The target was a bacterial DUF4440 domain-containing protein, possibly a single domain of a longer chain. Its binding site combined a largely nonpolar helical face with neighbouring strands and loops bearing aromatic and charged side chains.

Target sequence: MTDRAKDEALIREVVARATRAWDANDATAYAAEFTEDSDYVAFDGTLLRGREANRALHAGLFDSVLYGTRMEGSIESIRFLTDDVAVVHLTGSVAFAWQREVPKGRRSRNTWVLVRTADGWRVAAFHNTWVRPMPAEGPLVRLFGEYVRWRTARARANG

The starting binder was a nanobody: QVQLQESGGGLVQAGGSLRLSCAASGSISRFIAVGWYRQAPGKLRELVAAIFSGIGPEYADSVKGRFTISRDNAKNTVYLQMNSLKAEDTAVYYCNAVEWRDNKFYQYWGQGTQVTVSS

Folding the sequences together gives this model.
């Protein structure tokens, strides 16, 4: 065993500390779980390069539109790419202070890339997105596909 | 530097409606969030409604179903439609917006507009 199991426990503790930091609205403690040069992609596609950008954005948001919010989530999977690199998928959402529980239609999924450092496991890259399943078929999807095929054919005929 | 200016406040009878507008001096398409806060005398400022980029609006429980927040990026304006107004909605209403630009967080506030609901 038990080196992989120990590493999984340490990784779960990183997630737990990050969640506690969010619940305290503590941007410094939250960002401390990330590597200095980490990349953070927020829910709206904003890319933050480095721990300090991550801290600054979250400090600002906790002082404004995310004041009093809590993070609710669960780990879906932990997969080791190497002994020193892991990928975690987590589902959850942010609950506003007036919400007793996260609305069921407001879920996100995020990917955490963690690396082993001298000071423990840290998040090197983070990417968040809303869970909004796109239908593979349907009248609108078919109509758009027909348009794309028509547009493509015209572009090739002219070119 | 973006400037926000509210309008549309005033005196209204209970059960009535008002529409608040918040005009921005620049493009609002890049805001992470836009929202309305209110503060009644002797109370803390509270979030009333907000629109986050990429997700739908969120409302305080006390106004859900009665208030509607919206934005018009072409006009650089944020709106708060307030219906079925109650005396407890009496407050100064503030427009707020936040953005991330050039590796820095910016927050903008309007000066506020008074809404007074008489019984």
């Amino acid at each position: 065993m038990t080196d992989r199991a120990k590493d999984e426990a340490l990784i779960r503790e990183v997630v737990a500390r990050a969640t506690r930091a969010w619940d305290a609205n503590d941007a410094t403690a939250y960002a401390a779980e990330f590597t200095e040069d980490s990349d953070y992609v927020a829910f709206d596609g904003t890319l933050l390069r480095g721990r300090e950008a991550n801290r600054a954005l979250h400090a600002g948001l906790f002082d404004s539109v995310l004041y009093g919010t809590r993070m609710e989530g669960s780990i879906e999977s932990i997969r080791f790419l190497t002994d020193d690199v892991a990928v975690v998928h987590l589902t959850g959402s942010v609950a506003f202070a007036w919400q007793r529980e996260v609305p069921k239609g407001r879920r996100s999924r995020n990917t955490w890339v963690l690396v082993r450092t001298a000071d423990g496991w840290r998040v090197a890259a983070f990417h968040n997105t809303w869970v909004r399943p796109m239908p593979a078929e349907g009248p609108l999807v078919r109509l758009f596909g027909e348009y794309v095929r028509w547009r493509t054919a015209r572009a090739r005929a002219n070119g | 530097q973006v400037q926000l200016q509210e309008s549309g406040g005033g005196l209204v009878q209970a059960g009535g409606s008002l529409r608040l507008s918040c005009a921005a001096s620049g493009s609002i398409s890049r805001f992470i969030a836009v929202g309305w806060y209110r503060q009644a005398p002797g109370k803390l400022r509270e979030l009333v409604a907000a629109i986050f980029s990429g997700i739908g609006p969120e409302y305080a429980d006390s106004v859900k179903g009665r208030f509607t927040i919206s934005r018009d990026n072409a006009k650089n304006t944020v709106y708060l439609q307030m219906n079925s107004l109650k005396a407890e909605d009496t407050a100064v209403y503030y427009c707020n917006a936040v953005e991330w630009r050039d590796n820095k967080f910016y927050q903008y506030w309007g000066q506020g507009t008074q809404v007074t609901v008489s019984s």

Numbering runs sequentially along each chain, without an antibody scheme. None of these binders was made or assayed; structures and binding effects alike were computed.

At the outset, the nanobody's CDR3 laid Trp100 and Phe105 against the target's helical face, while CDR2 met the loops carrying target Phe43, Val65, Phe96 and Trp98. Each mutant of the nanobody was built on, and compared with, the current lead, initially this starting design.

The first mutant had methionine in place of Ser53 and threonine in place of Glu58. Ser53 had grazed target Phe43 and Asp44, while Glu58 had rested against target Phe96, hydrogen-bonded to Gln99 and formed a salt bridge with Arg106. Binding was predicted to weaken sharply. No reliable pose emerged, perhaps because the glutamate's polar contacts were given up without compensation.

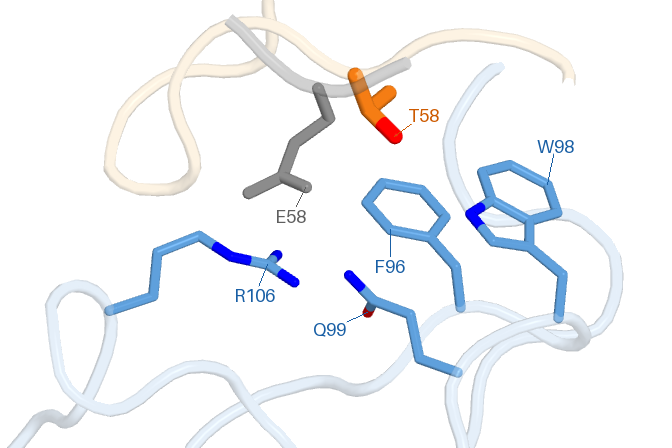
Threonine in place of Glu58 near target Phe96, Trp98, Gln99 and Arg106, with the old side chain gray, the new one orange and target residues blue. Dashes in these pictures mark polar contacts in a single prediction; the discussion ignores those that don't recur across predictions.

At the same positions came arginine in place of Ser53 and isoleucine in place of Glu58. The modelled interface improved, and this became the current lead. Arg53 formed a salt bridge with target Asp44 and a hydrogen bond to Thr46; Ile58 retained only the contact with target Phe96. The new charge pair plausibly made up for the old, although neither mutation was tried alone.

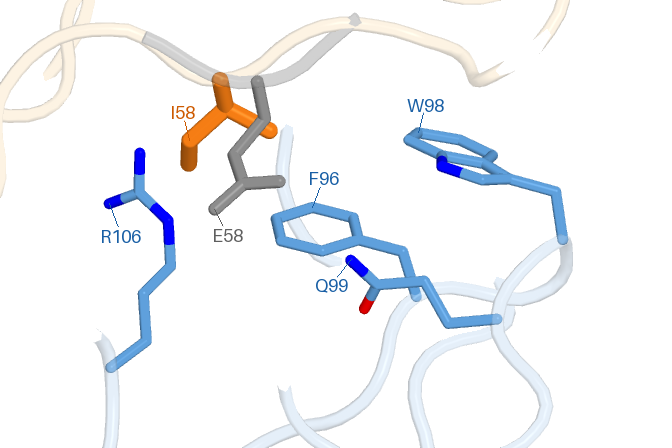
Isoleucine in place of Glu58, beside target Phe96, Gln99 and Arg106.

Next came valine in place of Ile55, phenylalanine in place of Ile58 and arginine in place of Phe105. Ile55 had touched target Phe43 and Arg106, Ile58 target Phe96, and Phe105 target Leu57, Gly60 and Leu61. This mutant came out far behind in the prediction. It had no dependable placement; a charge on the nonpolar helical patch was one likely liability.

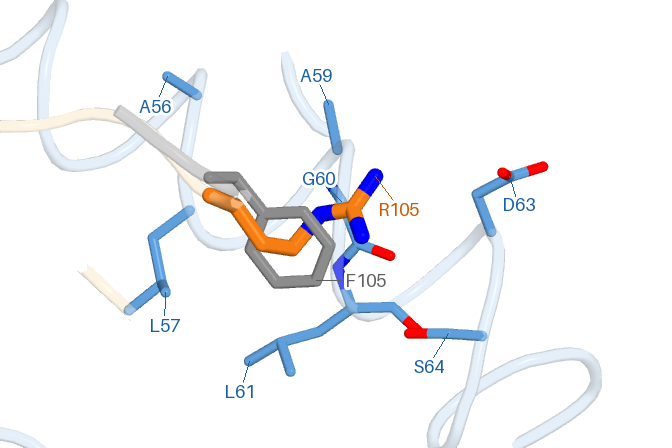
Arginine in place of Phe105, laid onto the earlier design's pose near target Leu57, Gly60 and Leu61.

Another mutant combined serine in place of Ala33, which lay against target Val65, with leucine in place of Ile58, the neighbour of target Phe96. The modelled interface deteriorated. Both new residues kept the same partners, so the contacts left the decline unexplained.

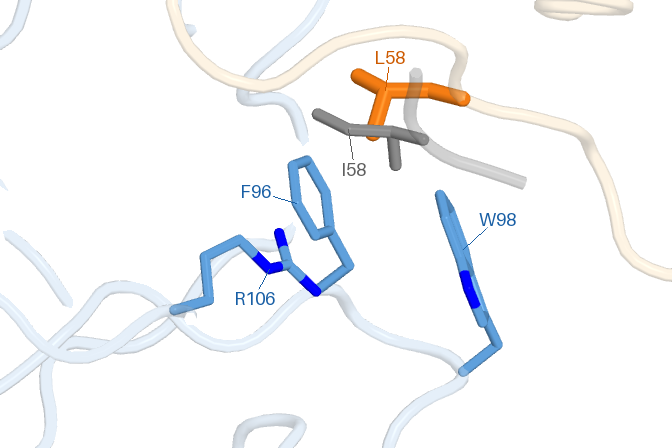
Leucine in place of Ile58, with target Phe96, Trp98 and Arg106.

Valine in place of Ile32 and of Ile55 then accompanied aspartate in place of Gly56. Ile32 had only brushed target Asp44, Leu57 and Leu61, Ile55 had met target Phe43 and Arg106, and Gly56 had no consistent partner. A large loss of binding was predicted. The pose became uncertain, possibly because the CDR2 loop needed glycine's flexibility or the shorter side chains covered too little surface.

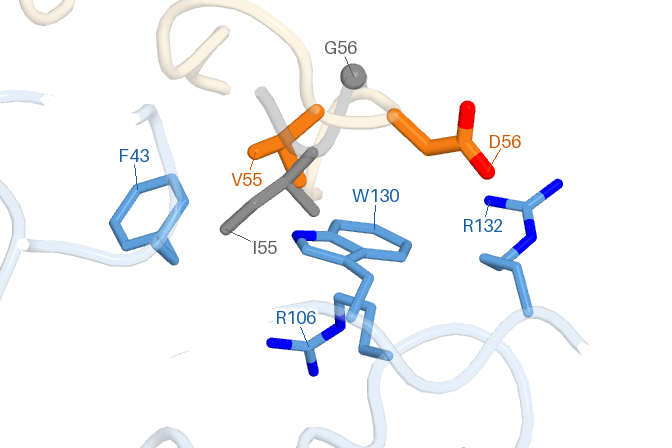
Valine in place of Ile55 and aspartate in place of Gly56, near target Phe43, Arg106, Trp130 and Arg132.

Glutamate in place of the noncontacting Gly56 was paired with threonine in place of Phe105, whose ring covered target Leu57, Gly60 and Leu61. The prediction put this mutant far behind. No convincing complex formed in the model. Threonine could hardly cover the same surface, though losing the glycine may also have mattered.

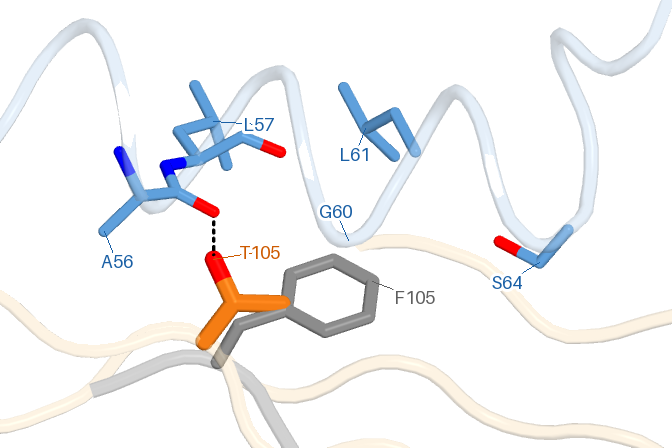
Threonine in place of Phe105, facing target Leu57, Gly60 and Leu61.

The following mutant carried phenylalanine in place of Ile32, which skimmed target Asp44, Leu57 and Leu61, and leucine in place of Ile58, next to target Phe96. It was predicted to weaken binding. Yet Phe32 settled against target Phe43, Asp44 and Leu61, and Leu58 still reached target Phe96. Leucine had now featured in two setbacks, which made it suspect without isolating it.

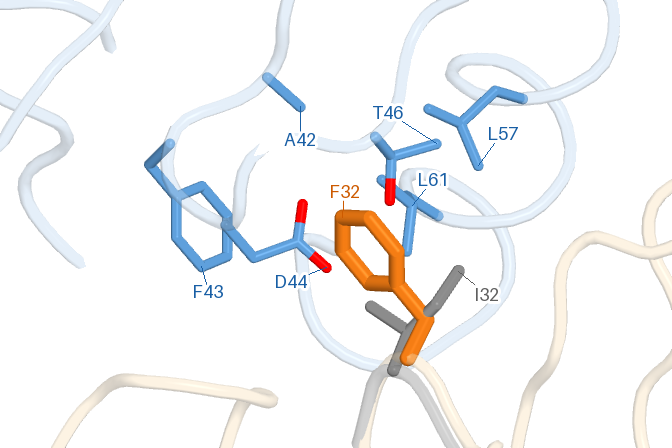
Phenylalanine in place of Ile32, among target Phe43, Asp44 and Leu61.

CDR2 then received leucine in place of Phe52, aspartate in place of Gly54 and lysine in place of Ile58. Phe52 had nestled against target Phe43, Val65 and Leu66, Gly54 had lightly touched target Asp44 and Trp130, and Ile58 had adjoined target Phe96. The modelled interface deteriorated severely. With no trustworthy pose, one could only suspect repulsion: Asp54 from target Asp44, or Lys58 from target Arg106.

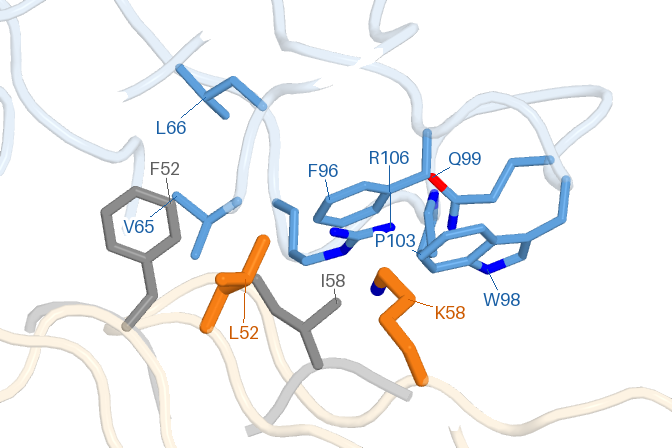
Leucine in place of Phe52 and lysine in place of Ile58, near target Val65, Leu66, Phe96 and Arg106.

Tryptophan in place of Arg53 came with phenylalanine in place of Tyr59 and leucine in place of Phe105. Arg53 had bonded to target Asp44 and Thr46, Tyr59 had made a backbone hydrogen bond with target Trp98, and Phe105 had covered the helical patch. Predicted binding weakened greatly. The nanobody could not be placed reliably, and losing the salt bridge and the Phe105 ring together may have been too much.

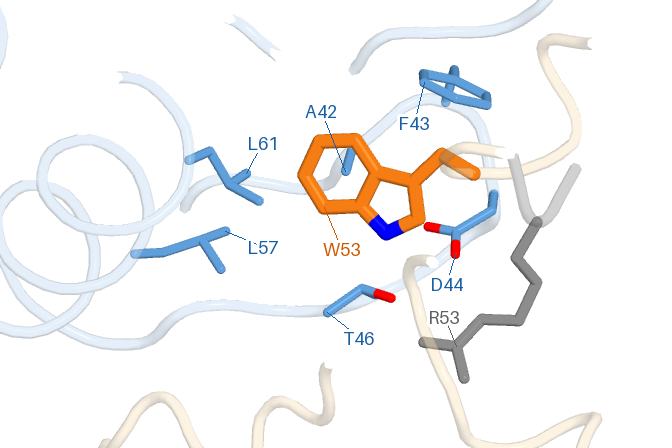
Tryptophan in place of Arg53, near target Phe43, Asp44 and Thr46.

The next pair was isoleucine in place of Phe52, which contacted target Phe43, Val65 and Leu66, and methionine in place of Ile55, which contacted target Phe43 and Arg106. This mutant came out ahead in the prediction and became the current lead. Ile52 kept target Phe43 and Val65, while Met55 lay against target Arg106 and Trp130. Methionine's flexible reach probably suited that surface, and an aromatic ring at 52 appeared dispensable.

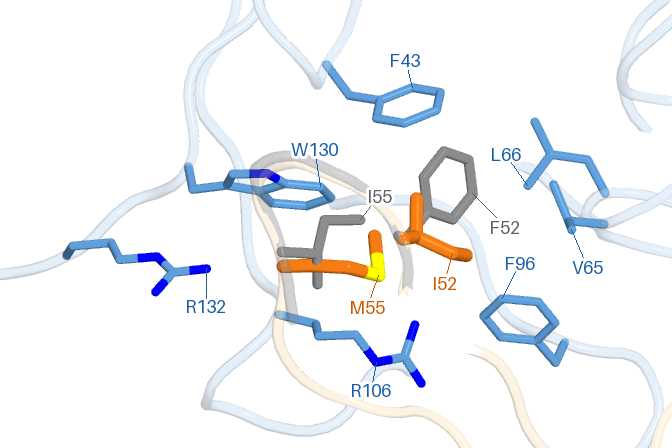
Isoleucine in place of Phe52 and methionine in place of Ile55, with target Phe43, Val65, Arg106 and Trp130.

Valine was then introduced in place of both Ile52 and Trp100. The isoleucine had touched target Phe43 and Val65; the tryptophan had spanned target Thr46, Leu48, Ala53, Ala56 and Leu57. The modelled interface deteriorated. Val52 lost target Val65, and Val100 reached only target Thr46 and Leu48, abandoning the helix. New contacts from binder Tyr37 to target Ser64 and binder Asn103 to target Arg49 apparently could not offset the lost nonpolar burial.

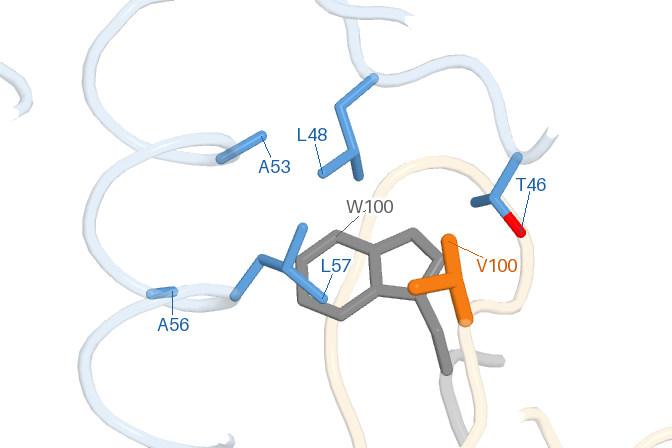
Valine in place of Trp100, with target Thr46, Leu48, Ala53, Ala56 and Leu57.

Proline in place of Ala33, beside target Val65, was combined with threonine in place of Tyr59, whose backbone bonded to target Trp98. The mutant fell far behind in the prediction. Pro33 added target Leu61, but Thr59 scarcely reached target Trp98. Despite some gains elsewhere, binder Trp100 lost target Ala56 and binder Phe105 lost target Leu61, suggesting an unfavorable shift in how the nanobody sat.

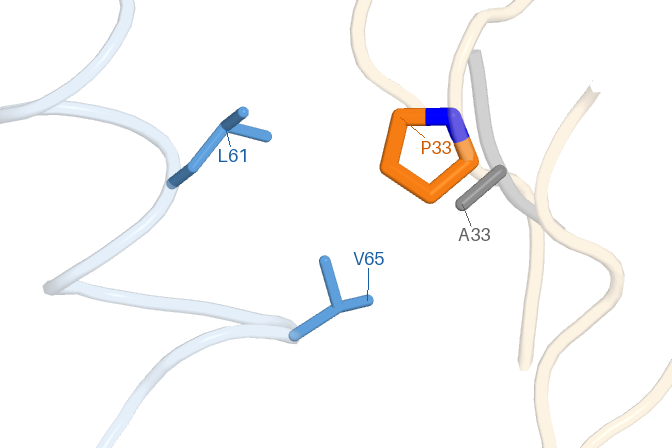
Proline in place of Ala33, beside target Leu61 and Val65.

Another mutant had valine in place of Ile32, alanine in place of Val98 and glycine in place of Phe105. In the current lead, these had respectively contacted target Phe43, grazed target Ser64 and covered the helical patch. Binding was predicted to weaken markedly. No credible pose remained; all three mutations removed nonpolar bulk, most drastically at 105.

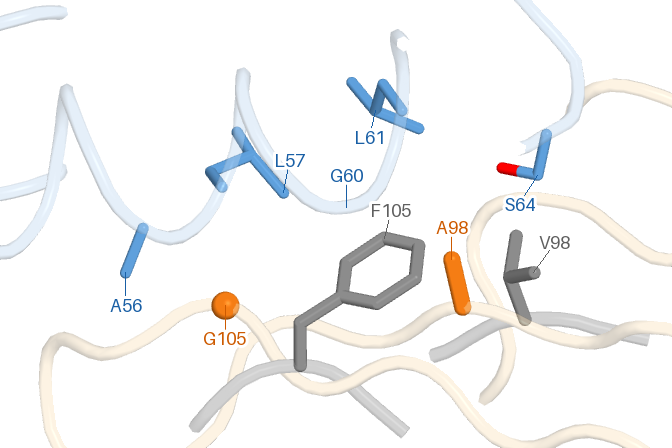
Glycine in place of Phe105 and alanine in place of Val98, near target Leu57, Gly60, Leu61 and Ser64.

Then came glutamine in place of Ile58, arginine in place of Tyr59 and asparagine in place of Val98. The old residues had, in turn, touched target Phe96, bonded through the backbone to target Trp98 and brushed target Ser64. The modelled interface improved, making this the current lead. Gln58 and Arg59 preserved their predecessors' contacts, and Asn98 hydrogen-bonded to target Ser64. Binder Ile52, Met55 and Ala60 gained target Phe96, Phe43 and Trp98 respectively, while Trp100 lost target Thr46. Pairing an amide with the serine plausibly helped, though the credit could not be divided.

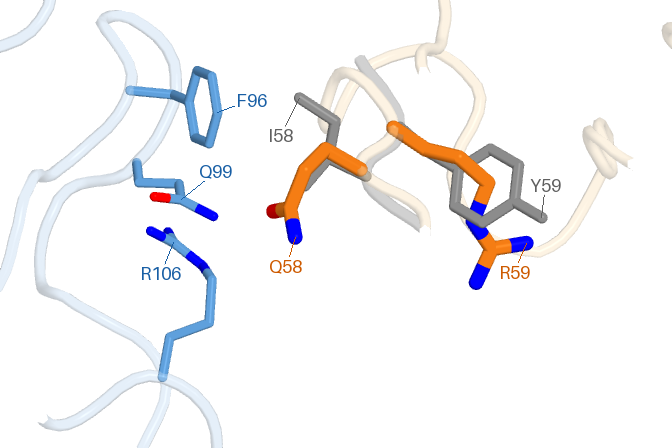
Glutamine in place of Ile58 and arginine in place of Tyr59, near target Phe96, Gln99 and Arg106.

Tryptophan in place of Arg53, the salt-bridge partner of target Asp44, was next joined by leucine in place of Asn98, the hydrogen-bond partner of target Ser64. A steep drop in binding was predicted. Trp53 still touched target Asp44, and Leu98 met target Ser64 and Val65, but both polar interactions vanished, as did binder Gln107's hydrogen bond to target Asp63. Nonpolar contact seemed a poor substitute here.

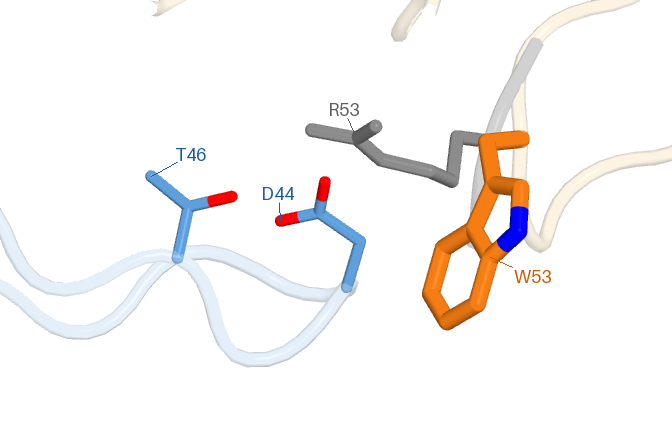
Tryptophan in place of Arg53, beside target Asp44 and Thr46.

The best design overall carried Ile52, Arg53, Met55, Gln58, Arg59 and Asn98. It came out far ahead of the start in the prediction, with a confidently modelled interface.

Final sequence: QVQLQESGGGLVQAGGSLRLSCAASGSISRFIAVGWYRQAPGKLRELVAAIIRGMGPQRADSVKGRFTISRDNAKNTVYLQMNSLKAEDTAVYYCNANEWRDNKFYQYWGQGTQVTVSS

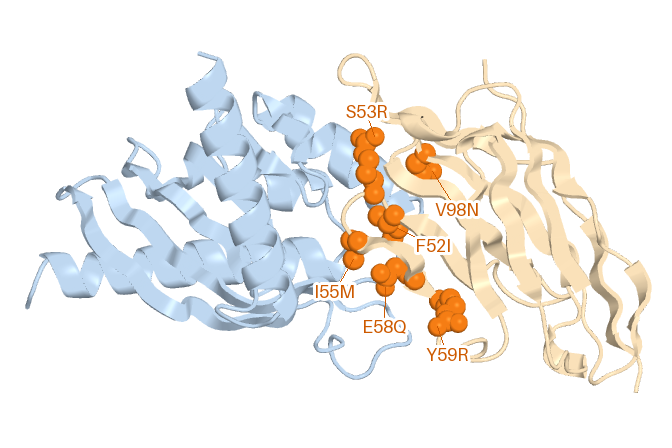
The whole final complex, with the target pale blue, the binder pale orange and side chains that differ from the start as orange spheres.

For this target, the predictions favored large aromatics over the helical face: binder Trp100 against target Leu48, Ala53, Ala56 and Leu57, and binder Phe105 against target Leu57, Gly60 and Leu61. In CDR2 they favored nonpolar Ile52 and Met55 around target Phe43 and Phe96, a positive charge at 53 opposite target Asp44, glutamine or isoleucine at 58 beside target Phe96, and a backbone hydrogen bond from 59 to target Trp98. An amide at binder position 98 suited target Ser64.

The predictions argued against replacing Phe105, Trp100 or Ala33, putting tryptophan at 53 or leucine at 58, shortening 55 to valine, and exchanging Gly54 or Gly56 for acidic residues. Because every mutant combined mutations, these preferences remained inferences rather than isolated effects.